# Reading a nanobody interface on an Fe-S oxidoreductase

Our target is an Fe-S oxidoreductase from Pseudomonadota, possibly just one domain of it. The site we are looking at combines a helical stretch with a loop at the C-terminus.

Here is the target: MTTLTQLQAEIDARVDSIRAENPDWLCRRGCDGCCHRLAEIPQLTAAEWALLQQGLATLPQALLQNIGRNIAALETQHSRPIVCPLLDQTTGACRVYSYRPIACRTYGFYVQRDKGLYCNDIESQVDSGALNDVVWGNQDAIDQRLKCTGESRELTAWFSGWFEME

And here is our starting nanobody: QVQLVESGGALVQPGGSLRLSCAASGFKVKKYLSRWYRQAPGKEREWVAGMFGKPEVPSYEDSVKGRFTISRDDARNTVYLQMNSLKPEDTAVYYCNVFKMNEYWGQGTQVTVSS

We number each chain sequentially, without an antibody scheme. The helical stretch runs roughly from target Ala50 to Gln65, and the tail from Ser160 to Glu166. Every structure and binding effect here is a prediction, with no experiment behind it. Each variant makes substitutions in the nanobody and is compared with the baseline, our best design so far.

## 1. Leu33Tyr/Arg35Lys/Phe99Gln

We begin by modifying the binder through Leu33Tyr/Arg35Lys/Phe99Gln, and its predicted affinity falls sharply. In the baseline, Leu33 rests on target Ala57, Arg35 hydrogen-bonds to the target's Leu59 backbone, and Phe99 lies against target Gln61, Leu64 and Gln65. The variant has no reliable pose, and we cannot tell which substitution is responsible.

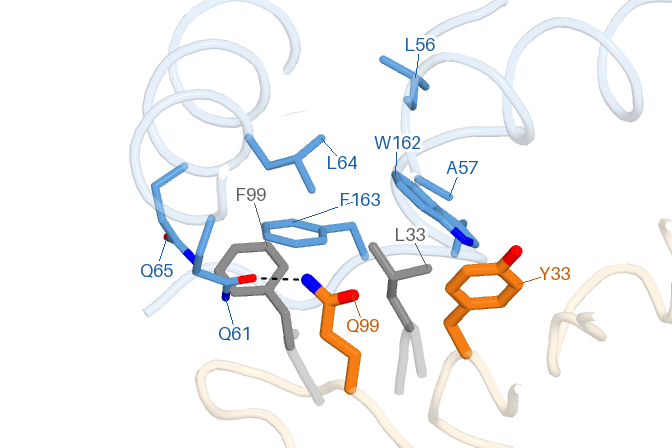
Phe99Gln and Leu33Tyr near target Ala57, Gln61 and Leu64, with old side chains gray, new ones orange and target residues blue. The close-ups each come from a single predicted structure, whose polar contacts are dashed; only those that persist from model to model count as bonds in the text.

## 2. Lys31Asn/Gly53Ser

Should the binder carry Lys31Asn/Gly53Ser, its affinity is expected to fall. Lys31, in CDR1, forms a salt bridge with target Glu166, while Gly53, in CDR2, has no steady partner. Neutral asparagine cannot keep that bridge, but with both positions changed and the pose uncertain, the cause stays open.

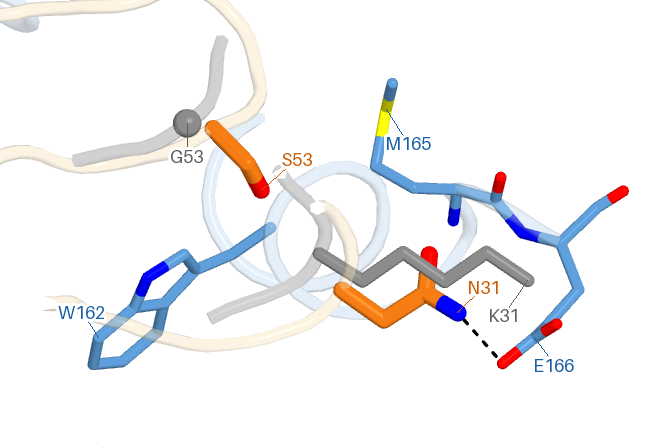
Lys31Asn and Gly53Ser with target Trp162, Met165 and Glu166.

## 3. Phe52Trp/Gly53Val/Phe99Leu

Predicted affinity after Phe52Trp/Gly53Val/Phe99Leu stands far below the baseline's. Phe52 normally bridges helix and tail, touching target Gln53, Leu56, Ala57 and Trp162. Extra bulk there or at position 53 might crowd the site, and leucine may cover less than Phe99 does. No dependable pose emerges to settle it.

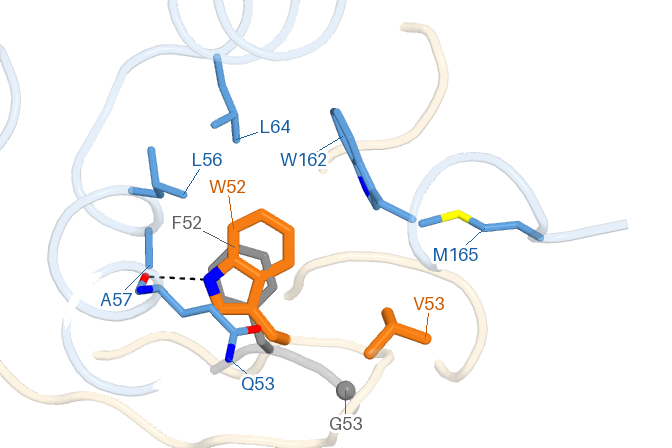
Phe52Trp and Gly53Val with target Gln53, Leu56, Ala57 and Trp162.

## 4. Val57Ser

Going by the prediction, Val57Ser leaves the binder holding the target more tightly. This CDR2 valine sits against target Ala50, Gln53 and Gln54. Serine keeps the Ala50 contact and hydrogen-bonds to Gln53, so a small polar group seems to suit this glutamine-rich patch. Over in CDR3, the backbone of Glu103 gains a bond to target Gln61. This becomes our baseline.

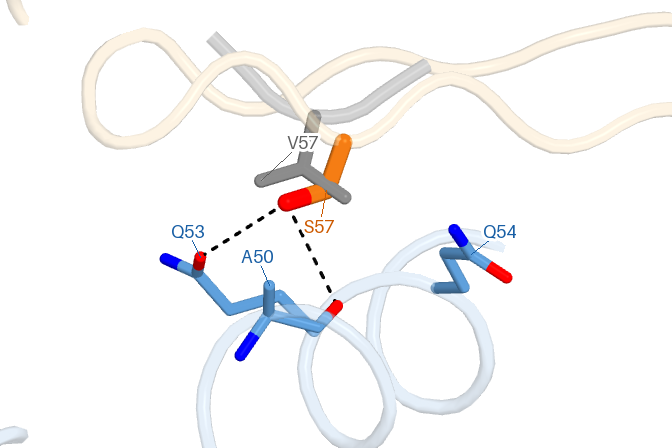
Val57Ser beside target Ala50, Gln53 and Gln54.

## 5. Lys54Asn/Glu103Asp

With Lys54Asn/Glu103Asp in place, the binder is predicted to roughly match the baseline. Asn54 gives up lysine's backbone bond to target Gln53 and its contact with Met165, while Asp103 holds target Gln61 as glutamate does. Elsewhere, binder Ser57 loses its hydrogen bond, but binder Asn102 gains one to target Gln65. The trades apparently cancel, and we keep the baseline.

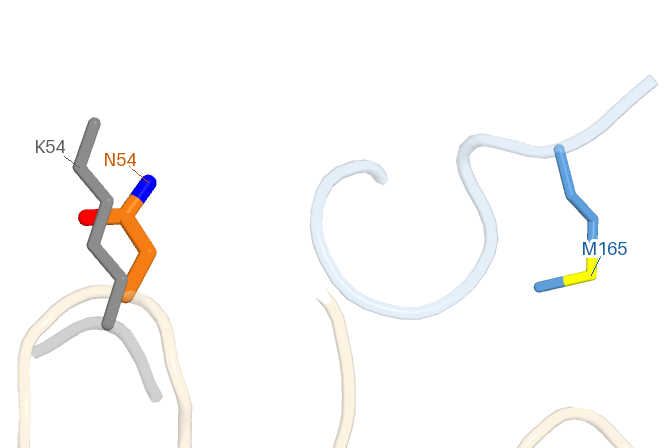
Lys54Asn next to target Met165.

## 6. Pro58Glu

The sequence containing Pro58Glu is modelled as binding more loosely. Either residue only grazes target Gln54, so local contacts tell us little. Binder Ser57 loses its bond to target Gln53, and Leu33 slips off target Trp162, but both also happen in variant 5 at no net cost.

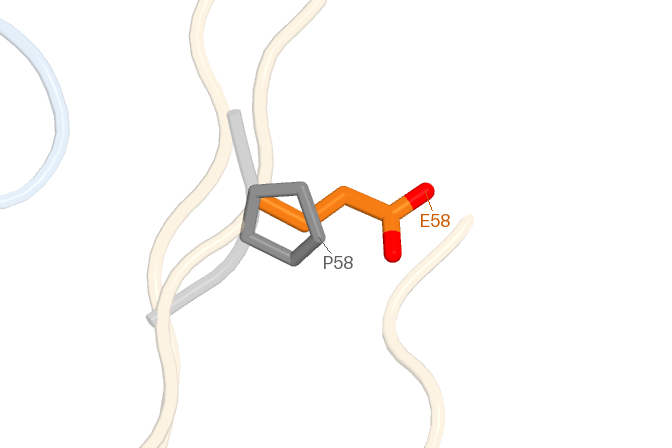
Pro58Glu, with no target residue close enough to draw.

## 7. Ser59Asp

Next we modify the binder through Ser59Asp, and predicted affinity drops steeply. Ser59, in CDR2, nestles against target Gln54 and hydrogen-bonds to its backbone, whereas the variant cannot be placed reliably. A hydroxyl can donate to a backbone carbonyl and a charged aspartate cannot, which plausibly explains the loss.

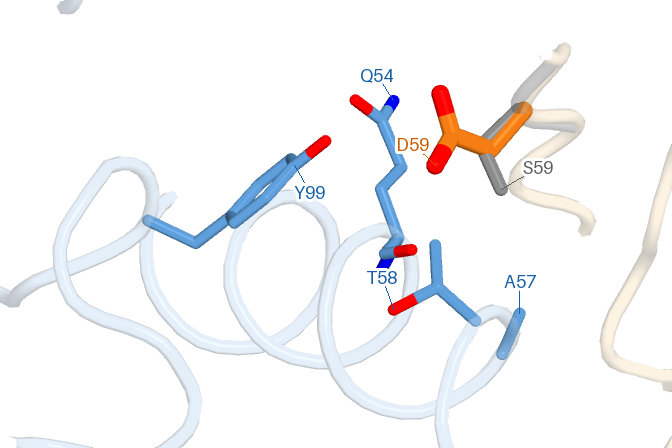
Ser59Asp laid onto the baseline pose, near target Gln54, Ala57 and Thr58.

## 8. Lys31Asn/Pro58Glu/Glu103Asp

Should the binder carry Lys31Asn/Pro58Glu/Glu103Asp, its computed affinity falls a long way. In this baseline, Lys31 touches target Met165 and bonds to the Glu166 backbone; the variant has no trustworthy pose. Pro58Glu is unfavorable alone and may contribute, but we cannot divide up the loss.

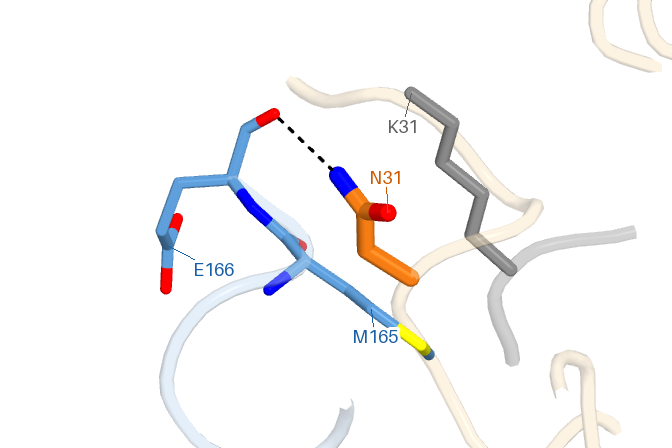
Lys31Asn with target Met165 and Glu166.

## 9. Leu33Phe

Expected affinity after Leu33Phe stands far below the baseline's. Leu33, in CDR1, fits against target Ala57 and Trp162, and with phenylalanine no convincing pose is found. Both are hydrophobic, so the problem is probably size or shape. That would also fit the tyrosine in variant 1.

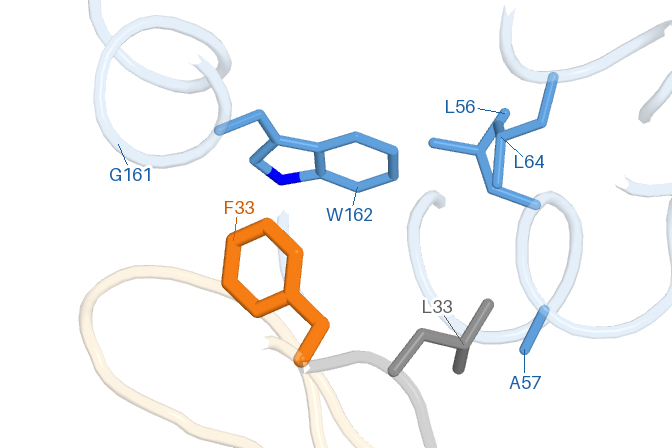
Leu33Phe among target Leu56, Ala57, Leu64 and Trp162.

## 10. Val29Ser/Lys31Ser/Met101Arg

As modelled, Val29Ser/Lys31Ser/Met101Arg leaves the binder gripping the target more tightly. Position 29, previously without a steady partner, now hydrogen-bonds to target Glu164. Ser31 gives up lysine's contacts and just brushes target Gly161. Arg101 keeps the backbone bond to target Gln65 but loses methionine's contact with Phe163. Binder Asn102 gains a bond to Gln65, while Ser57 loses its bond to Gln53. No single substitution can take the credit, and all three go forward.

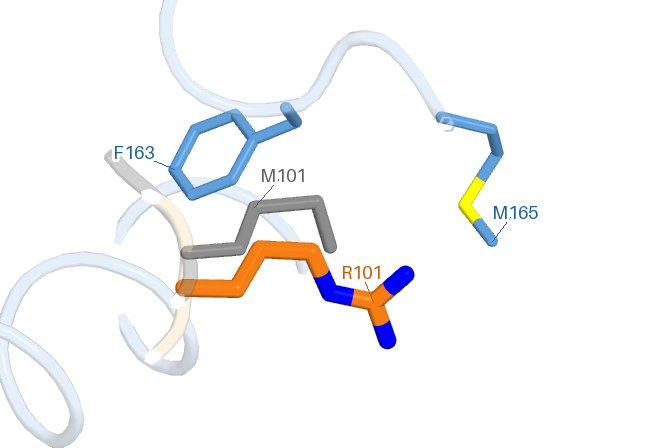
Met101Arg near target Phe163 and Met165.

## 11. Ser31Asn/Pro58Asn

With Ser31Asn/Pro58Asn in place, the binder is predicted to outbind the baseline by a wide margin. Asn31 reaches further than serine, hydrogen-bonding to the target's Gly161 backbone and settling against Gly161 and Trp162. Asn58, like proline, only skims target Gln54. Nearby, binder Phe52 picks up target Phe163, the Glu56 backbone bonds to target Gln54, and Ser57 regains its bond to Gln53.

Notice that Asn31 also appears in variants 2 and 8, which lose ground, so its surroundings probably matter. We cannot separate it from Asn58 here, and we adopt both.

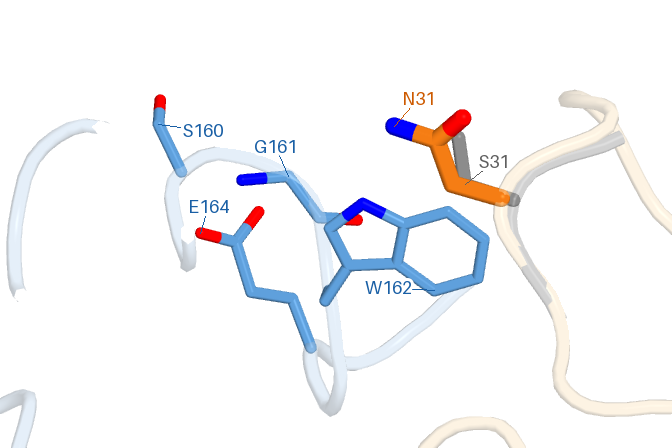
Ser31Asn beside target Ser160, Gly161, Trp162 and Glu164.

## 12. Ser29Ala/Arg35Gly/Phe52Arg

The sequence containing Ser29Ala/Arg35Gly/Phe52Arg binds far more loosely in the prediction. Ser29 by now hardly touches the target, but Arg35 bonds to the backbone of target Ala57 and Leu59, and Phe52 spans helix and tail. Glycine cannot supply those bonds, and arginine brings charge to a largely hydrophobic patch. Either could explain why no reliable pose remains.

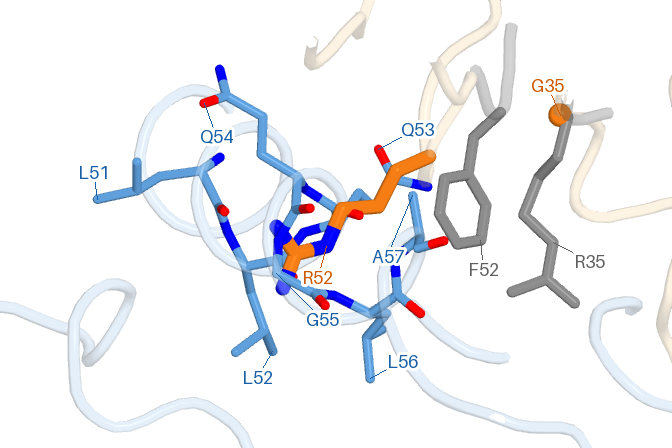
Phe52Arg and Arg35Gly laid onto the baseline pose, along target Leu51 to Ala57.

## 13. Asn102Asp

When we modify the binder through Asn102Asp, predicted affinity holds about steady. Both CDR3 residues hydrogen-bond to target Gln65, whose amide can donate to either. The baseline stays.

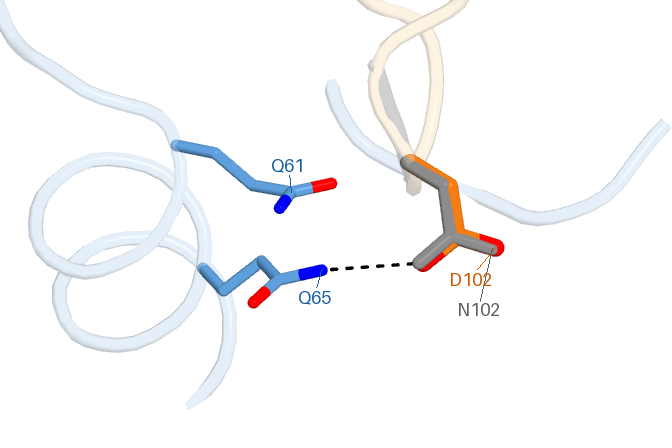
Asn102Asp with target Gln61 and Gln65.

## 14. Ser29Glu

Should the binder carry Ser29Glu, its affinity is expected to stay much the same. Serine only grazes target Glu166, and glutamate makes no lasting contact, suggesting that position 29 contributes little in this baseline. We keep serine.

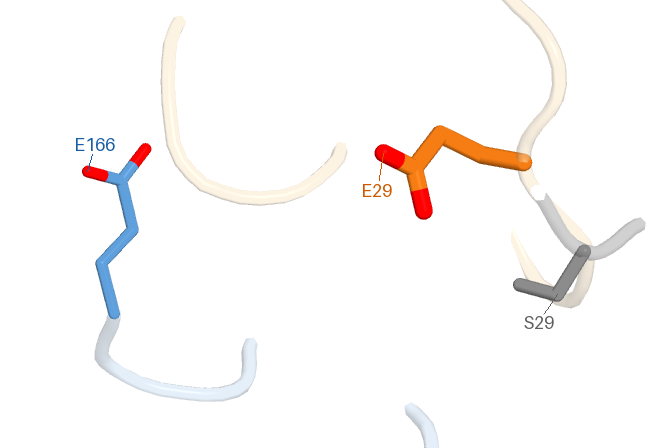
Ser29Glu near target Glu166.

## 15. Phe27Trp/Arg35Pro

Computed affinity after Phe27Trp/Arg35Pro stands far below the baseline's. Phe27, in CDR1, lies against target Glu166, and tryptophan adds bulk there. Proline cannot replace Arg35's hydrogen bonds and may distort the binder's strand. With no credible pose, we cannot separate these effects.

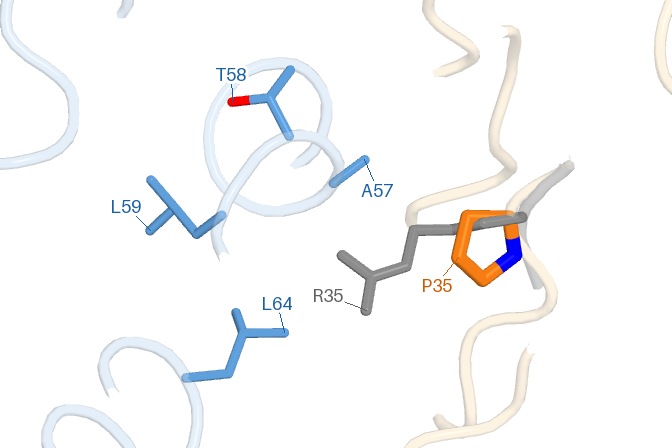
Arg35Pro laid onto the baseline pose, near target Ala57, Thr58, Leu59 and Leu64.

## What this target wants

Our best design is variant 11, which carries Val29Ser/Lys31Asn/Val57Ser/Pro58Asn/Met101Arg relative to the start. It has a confidently modelled interface and is predicted to bind far better.

Its sequence is: QVQLVESGGALVQPGGSLRLSCAASGFKSKNYLSRWYRQAPGKEREWVAGMFGKPESNSYEDSVKGRFTISRDDARNTVYLQMNSLKPEDTAVYYCNVFKRNEYWGQGTQVTVSS

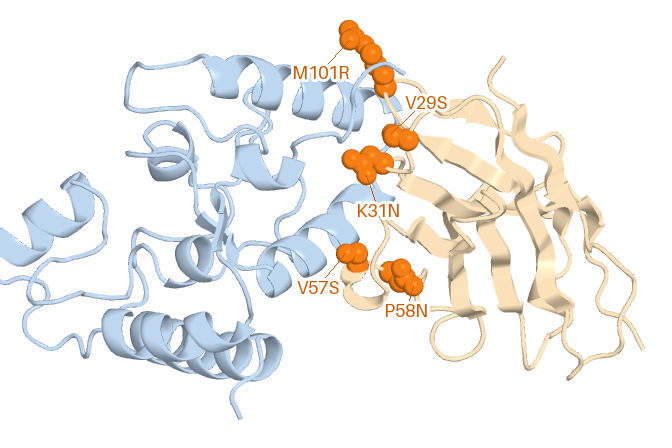
The final complex, with the target pale blue, the binder pale orange and side chains that differ from the start as orange spheres.

The predictions favor a closely fitted hydrophobic center on the binder: Leu33 and framework Trp47 on target Ala57, with Phe52 and Phe99 each linking helix to tail. Around it, they favor hydrogen bonds, often to the target's backbone. Arg35 reaches target Ala57 and Leu59, small polar Ser57 and Ser59 meet Gln53 and Gln54, and Asn31, introduced alongside Asn58, meets Gly161. CDR3 positions 101 to 103 hold target Gln61 and Gln65, largely through their own backbone. There is room for acidic side chains at binder positions 29 and 102.

The predictions argue against an aromatic ring at 33, glutamate at 58 and aspartate at 59. They also favor keeping Arg35, Phe52 and Phe99, with the caution that we only see those replaced alongside other substitutions.